# Reshaping a nanobody against M1-460

Our target was M1-460, from Bacillales.

Target sequence: MTESTKRVRISQWDALMLESLRSLGWSHEELIHRAQQNELPTDGQFDYTELATGLASKEPEVFVNAVTDGYQIKYNTIRGIRSWIAVALGREPELSLEEGSEAVTSELTQAEYDRLQQVLSLGWVIQEVRPATGDTAGMYRIVPAVQTN

Starting nanobody, numbered sequentially along the chain: QVQLVETGGGLVQAGGSLRLSCAASGRTSGIRTMAWFRQAPGTEREFVALITRRGSTDYADSVKGRFVISRDNDKNMAYLQMNSLKSEDTAIYYCGAAEFGFKSLMARPGWIDYWGQGTQVTVSS

Computed backbone of the complex, before any changes:
């Protein structure tokens, strides 16, 4: 039974707020406590109100599991993938919105690739442009699975 | 698939006031941030003010106390009340909209998903 390794699924907006808050250096316990008490920063990267009044209060077990054990995103948009990479990984991804060839392109280390693969919603694939080697980032394109046939 | 249209620009004497409006149309249900940026000739587009869907606001230091941003979520409108205008406020003002509810730390052109065409504001001395 592999249910203990199954990750909860959260929205891309909740994931983005969560990753932004994790960059503040709080412990898991402090993050959970502040979100549940509606004591999140008012001067941070985002307006965190919807995290406190939504996921953290309405689905507290899902929220706690997302913080402590990780998550998968329910439904990514291409802009959401770009934004997640920028916030969670500190990268500067390139976004292409041309119809039929939509992509997010970013440098990723192997560890960053693995992390993105864990959270990325179904229907998206990561294509290797140049492999990561050791601690050196490679170049990757994230595209809709339908484009890869 | 979101269109933004600014209105209310024009010529005004220093010390005067203008109110800009931005109407959003199309698939607007996903918009969390509406913002105003401005660009004078030879400069980069700079942040002026933002308001999130939940009503949180931020302002550039140069306009604090003089400009007030507001929005009507039901009408998909954002407004910028500009008071005590100075010649330095002369610029093209652009409305921007974004899916994510960012604050001033993230208020860069790259976080805006949709832009309007801009409206000219000219402040004469």

All the structures and outcomes here were computed rather than measured, with effects on binding judged from how predicted complexes scored at their interfaces.

## 1. Arg32→Trp + Trp111→Leu

Our first mutant, with swaps in CDR1 and CDR3, scored far below the starting design. Trp32 lay against the target's Trp13 and Glu50 but could not replace the arginine's salt bridge to Glu50. Trp111 had covered the target's Phe46, Ser83 and Val87; the smaller leucine reached only Ser83. In CDR2, Thr52 and Arg53 also lost their contacts. We kept the starting design.

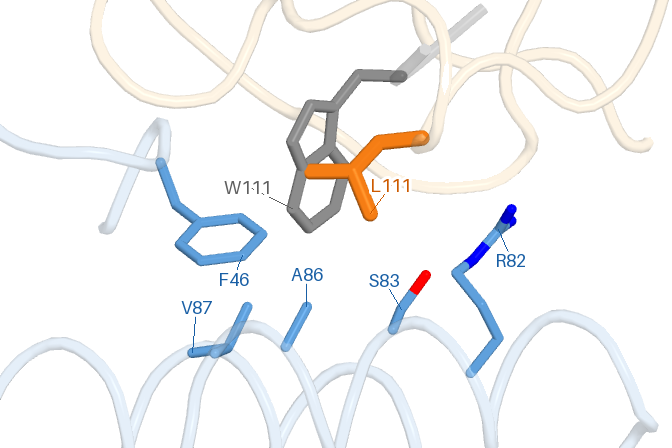
Trp111→Leu near the target's Phe46, Ser83 and Val87, with the old side chain gray, the new one orange and target residues blue. Throughout, dashed lines are the polar contacts of just the one model drawn; the text counts only contacts that most of the models share.

## 2. Asp113→Asn + Tyr114→Trp

This CDR3 pair ranked better than the start and became the running best. Asp113 had formed salt bridges with the target's Arg79 and Arg82, whereas neutral asparagine only grazed Arg79. Tyr114 had brushed that same arginine, and tryptophan made no lasting contact. So the contacts did not explain the gain, and we could not assign it to either swap.

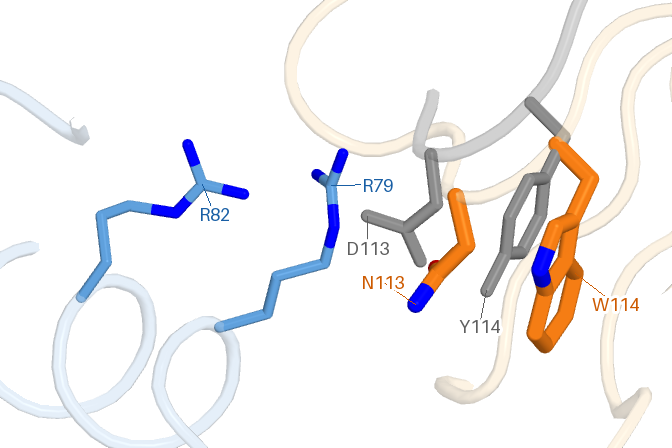
Asp113→Asn + Tyr114→Trp beside the target's Arg79 and Arg82.

## 3. Gly101→Arg + Phe102→Met

Changing these CDR3 neighbours was expected to hurt badly. Gly101 had made a backbone-to-backbone hydrogen bond with the target's Asp47, while Phe102 rested on the target's Phe46. The mutant could not be placed reliably on the target. Perhaps an arginine left too little room for that close backbone approach, or flexible methionine was a poor substitute for a ring.

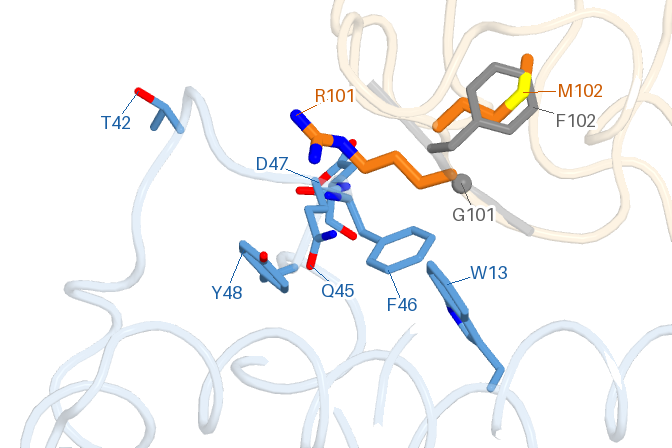
Gly101→Arg + Phe102→Met, laid onto the earlier design's pose, near the target's Phe46 and Asp47.

## 4. Arg54→Lys + Phe100→Pro

This mutant scored about level with the running best and was not carried forward. In CDR2, lysine kept both the positive charge and the packing against the target's Thr49 and Glu50. In CDR3, Phe100 had touched the target's Gln12, Trp13, Leu16, Gly80 and Ser83; proline met just Trp13 and Phe46, while the binder's Glu99 also settled against Trp13. How did so small a residue manage? Its rigid ring may have steadied the loop, making up for lost surface.

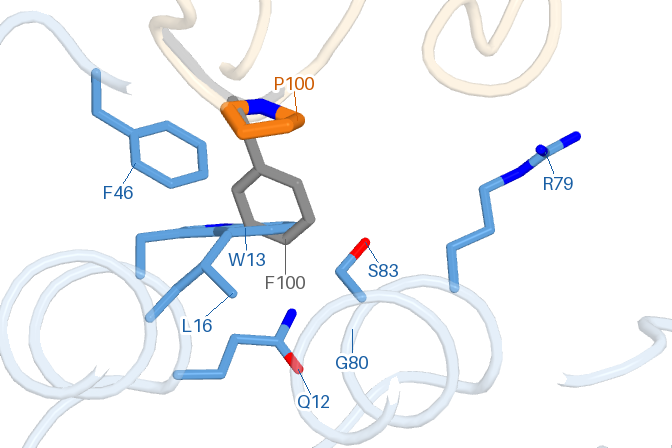
Phe100→Pro among the target's Gln12, Trp13, Leu16 and Phe46.

## 5. Phe102→Trp + Asn113→Lys

With these CDR3 swaps, the nanobody was expected to be a much weaker binder. Phe102 had lain on the target's Phe46 and Asn113 at the edge of its Arg79, but the mutant had no trustworthy binding geometry. The larger ring could have crowded the interface, and lysine may have been repelled by the target's arginines.

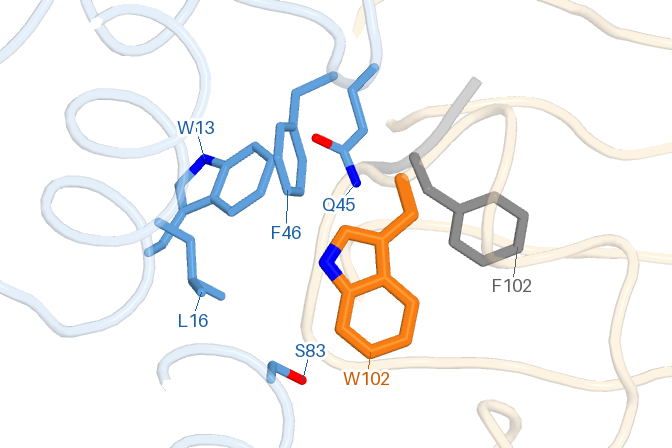
Phe102→Trp near the target's Gln45, Phe46 and Ser83.

## 6. Thr52→Arg + Phe100→Trp

This combination underperformed by a wide margin in silico. Arg52 traded threonine's hydrogen bond to the target's Asp47 for a salt bridge. Trp100 kept all of phenylalanine's partners, reached the target's Phe46 and hydrogen-bonded to its Ser83. That sounds attractive, but look next door: the binder's Arg53 and Arg54 both let go of the target's Glu50. The added bulk may have won local contacts at the expense of CDR2's overall fit.

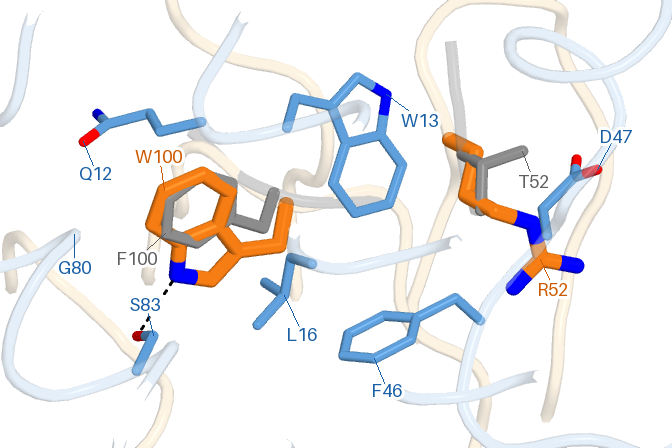
Thr52→Arg + Phe100→Trp with the target's Trp13, Phe46, Asp47 and Ser83.

## 7. Arg54→Gly + Phe100→Leu

These swaps ranked far worse than the running best. Glycine had no side chain to lay against the target's Thr49 and Glu50, and only skimmed Asp47. Leu100 retained just the target's Trp13 and Leu16, and the binder's Trp111 slipped off the target's Phe46 and Val87. Since the proline mutant had tolerated a small residue at 100, these wider losses seemed a likelier explanation than size at that position alone.

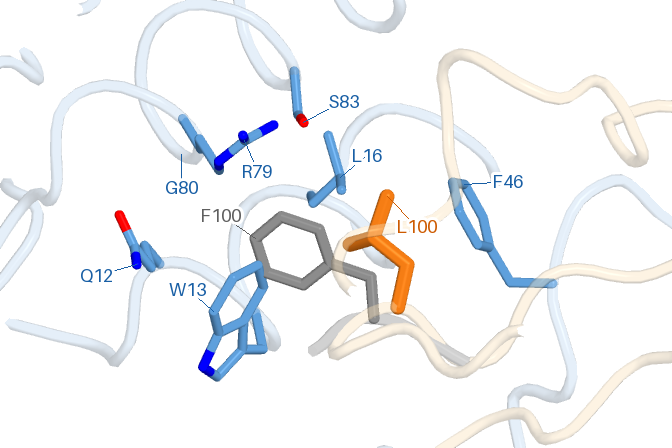
Phe100→Leu facing the target's Trp13, Leu16 and Phe46.

## 8. Gly101→Val + Leu105→Arg

Here the score fell far below that of the running best. Gly101 had bonded to the backbone of the target's Asp47, and Leu105, further along CDR3, had rested on its Gly44 and Gln45. No dependable arrangement emerged for the mutant. Branched valine may have distorted a loop shape that glycine allowed, though the new charge at 105 could also have mattered.

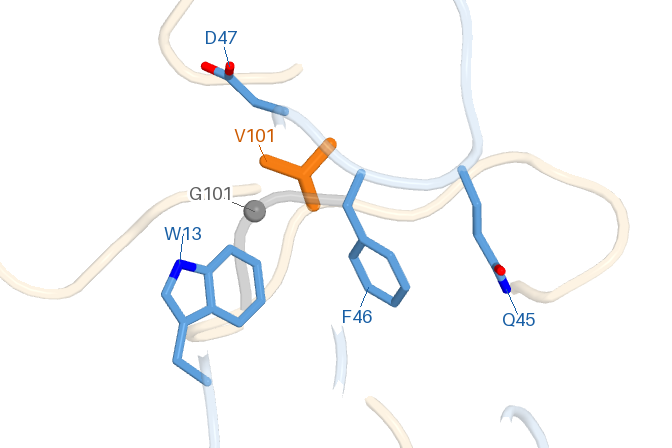
Gly101→Val beside the target's Gln45, Phe46 and Asp47.

## 9. Phe102→Tyr + Leu105→Trp

Enlarging these side chains was expected to hurt substantially. Tyr102 stayed on the target's Phe46, and its hydroxyl offered a new hydrogen bond to Ser83. Trp105 kept the target's Gln45 but not Gly44. Meanwhile the binder's Lys103 and Met106 stopped packing against Gln45, and Arg54 left the target's Glu50. One plausible reading is that the big ring at 105 displaced its neighbours.

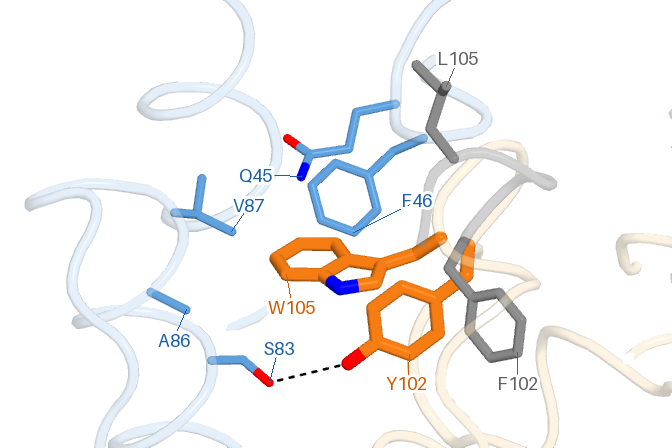
Phe102→Tyr + Leu105→Trp near the target's Gln45, Phe46 and Ser83, with the old binder laid onto the new pose.

## 10. Glu99→Asp + Asn113→Asp

The mutant carrying both aspartates ranked far worse. Asp113 restored the salt bridges to the target's Arg79 and Arg82 and added a backbone hydrogen bond to Arg79. At CDR3 position 99, the shorter acid lost glutamate's hydrogen bond to the target's Gln12, merely brushing Gln12 and Thr77. Either swap could have been responsible, but the recovered salt bridges did not rescue the pair.

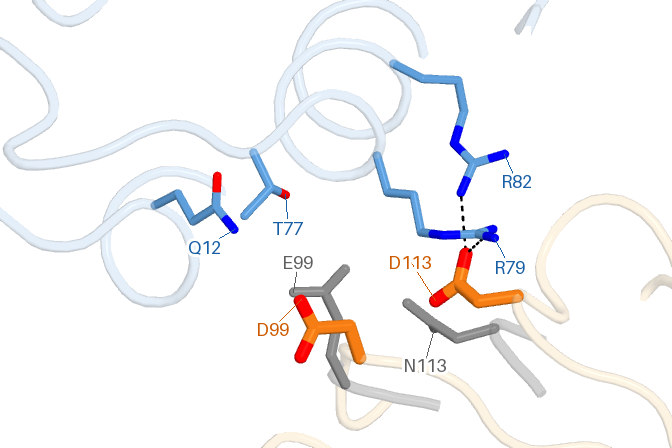
Glu99→Asp + Asn113→Asp with the target's Gln12, Thr77, Arg79 and Arg82.

## 11. Phe100→Ile + Gly110→Asp

We saw this CDR3 mutant underperform heavily in silico. Ile100 met the target's Trp13, Leu16 and Phe46 but gave up Gln12, Gly80 and Ser83. Asp110 replaced glycine's backbone hydrogen bond to the target's Arg82 with a salt bridge. As in mutant 7, the binder's Trp111 came away from the target's Phe46 and Val87, which suggested that this hydrophobic contact mattered.

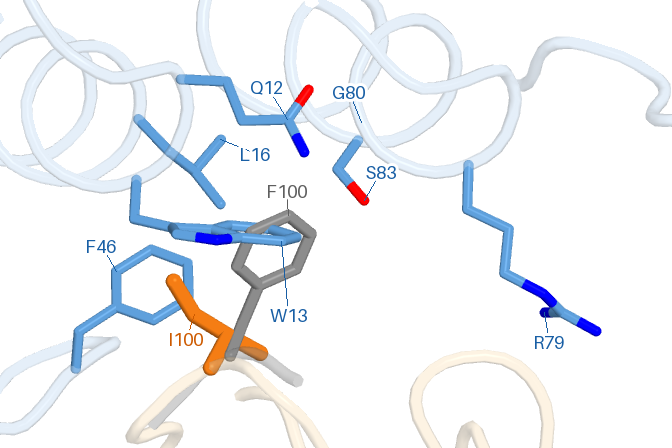
Phe100→Ile among the target's Trp13, Leu16, Phe46 and Ser83.

## 12. Gly101→Ser + Leu105→Phe

A far weaker binder was expected from this pair. Gly101 had bonded to the target's Asp47 and Leu105 had covered its Gly44 and Gln45; afterwards, the binder's placement was too uncertain to read contacts. Even little serine had now joined arginine and valine in that pattern. Position 101 may need glycine's backbone freedom, although each replacement came with another swap.

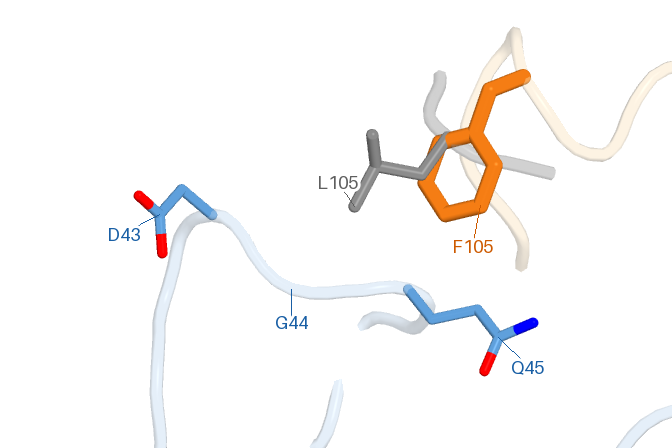
Leu105→Phe beside the target's Asp43, Gly44 and Gln45.

## 13. Phe102→Leu + Ile112→Glu

This mutant scored well below the running best, by a large margin. Ile112, in CDR3, had only grazed the target's Arg79, and an acid there might have paired with it, but the prediction settled on no convincing complex. Leucine also removed the ring that had met the target's Phe46. Hydrophobicity alone may not suffice at 102, though the glutamate could equally have upset the loop.

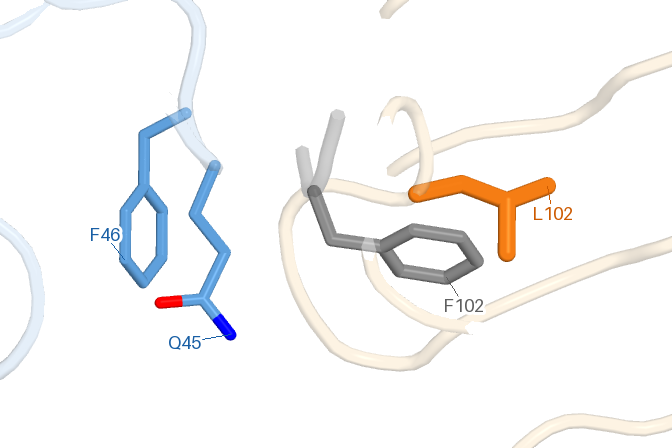
Phe102→Leu next to the target's Gln45 and Phe46.

## 14. Glu99→Leu + Lys103→Thr

Together, these swaps were expected to hurt a great deal. Leu99 lost the hydrogen bond to the target's Gln12 and found no stable partner. Thr103 preserved the backbone pairing with the target's Gln45 and hydrogen-bonded to the backbone at Gly44 and Gln45, but it lacked lysine's reach to Thr42 and Asp47. CDR2 lost some packing too. A long, positive side chain probably suited this stretch beside an aspartate better.

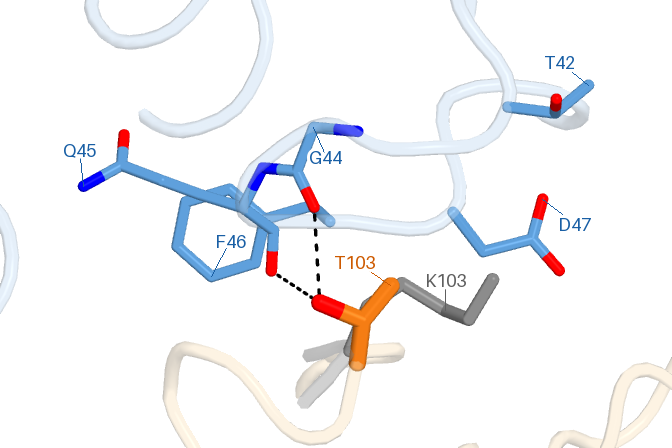
Lys103→Thr along the target's Thr42, Gly44, Gln45, Phe46 and Asp47.

## 15. Arg53→Lys + Asn113→Asp

Chemically modest as they were, these swaps ranked far worse. Lys53 kept its charge, yet the salt bridge to the target's Glu50 faded to a glancing contact, perhaps because it needed arginine's longer, forked tip. Asp113 regained a salt bridge with the target's Arg79, while the binder's Lys103 lost its bond to the target's Thr42. Again, restoring the aspartate accompanied a decline without being isolated as the cause.

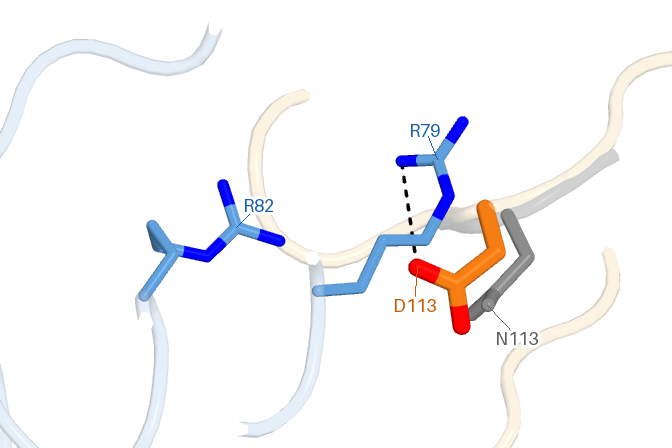
Asn113→Asp facing the target's Arg79 and Arg82.

## 16. Phe102→Tyr + Met106→Tyr

The double tyrosine mutant scored below the running best. Both CDR3 positions kept their partners, the target's Phe46 for 102 and Gln45 for 106, but the binder's Arg54 and Leu105 lost their packing on the target's Glu50 and Gly44, respectively. Notice that tyrosine was the only replacement at 102 whose mutants retained a well-defined complex, hinting that a six-membered ring fitted there.

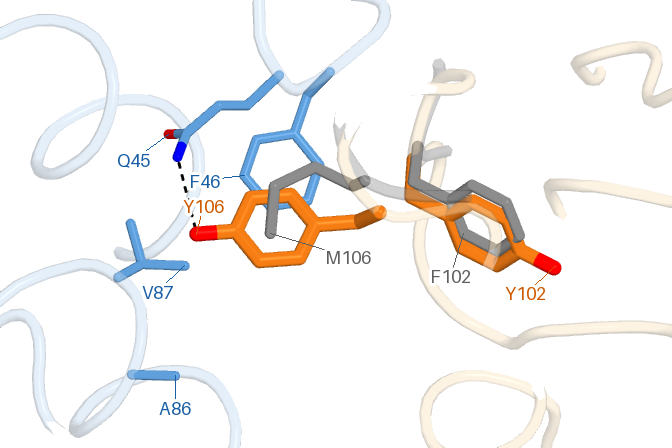
Phe102→Tyr + Met106→Tyr near the target's Gln45, Phe46 and Val87.

## 17. Arg54→Tyr + Leu105→Ile

This mutant outperformed the running best in silico and took its place, keeping Asn113 and Trp114. Tyr54 lay against the target's Thr49 and Glu50 just as arginine had, so a positive charge was apparently dispensable there. Ile105 held the target's Gln45 but not Gly44, and the binder's Arg32 gained packing against Glu50. A flat ring may have offered a firmer surface than flexible arginine, but we could not separate the two swaps.

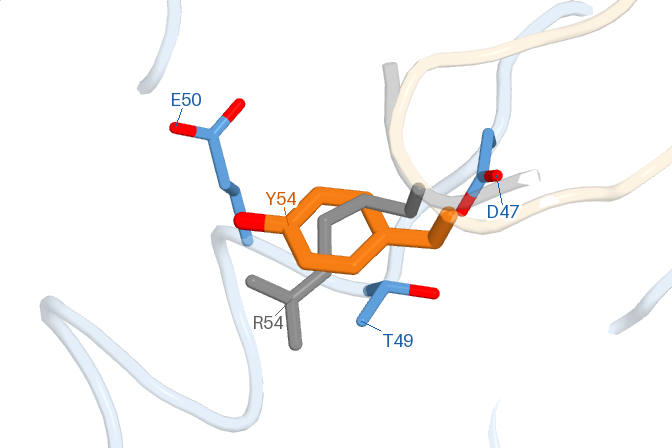
Arg54→Tyr against the target's Thr49 and Glu50, with Asp47 nearby.

## 18. Thr52→Arg + Tyr54→Leu

Against the new running best, this CDR2 pair ranked far worse. Arg52 again exchanged a hydrogen bond for a salt bridge with the target's Asp47. Leu54 failed to hold the target's Thr49 and Glu50, and the binder's Arg32 lost its packing on Glu50. As in mutant 6, gaining that salt bridge coincided with a looser grip on Glu50, which may have cost more.

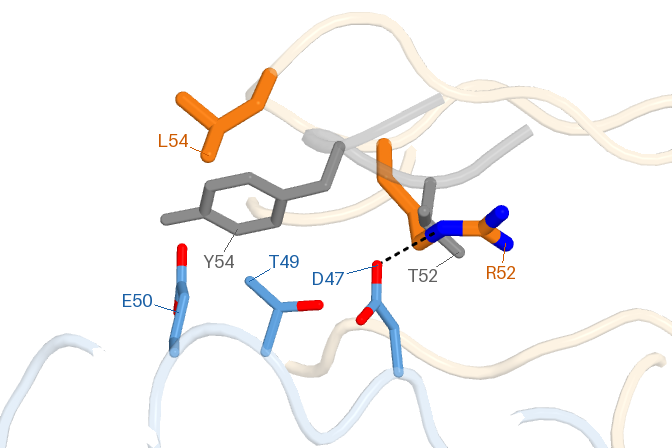
Thr52→Arg + Tyr54→Leu with the target's Asp47, Thr49 and Glu50.

## What this target wants from a binder

The best design overall was mutant 17, carrying Arg54→Tyr + Leu105→Ile + Asp113→Asn + Tyr114→Trp. It ranked far better than the start, with a confidently predicted interface.

Final sequence: QVQLVETGGGLVQAGGSLRLSCAASGRTSGIRTMAWFRQAPGTEREFVALITRYGSTDYADSVKGRFVISRDNDKNMAYLQMNSLKSEDTAIYYCGAAEFGFKSIMARPGWINWWGQGTQVTVSS

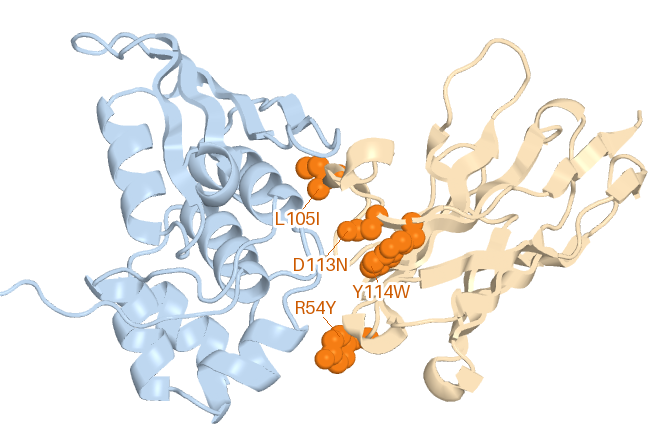
The whole final complex, with the target pale blue, the binder pale orange and side chains that differ from the start as orange spheres.

So what did the predictions favor? Because swaps came in pairs, these preferences are inferences. Around the target's Glu50, they favored arginines at binder positions 32 and 53 for salt bridges, with tyrosine at 54 for packing. Beside the target's Asp47, they favored a small hydrogen-bonding threonine at 52.

Along the target's Gln45–Asp47 loop, they favored backbone pairing through the binder's Gly101 and Lys103, with Phe102 against the target's Phe46 and the non-aromatic Ile105 and Met106 against its Gln45. On the target's helices, the binder's Phe100 covered the patch around Trp13 and Leu16, although proline was tolerated. Trp111 spanned the target's Leu16, Phe46, Ser83 and Val87, and Gly110 bonded through its backbone to the target's Arg82.

The predictions argued against replacing Gly101, altering Phe102, shortening Lys103 or putting large rings at 105. They also gave no reward for chasing salt bridges at 52, 110 or 113, where a neutral asparagine served in the best design. Above all, they favored keeping the binder's hold on the target's Glu50 and Phe46.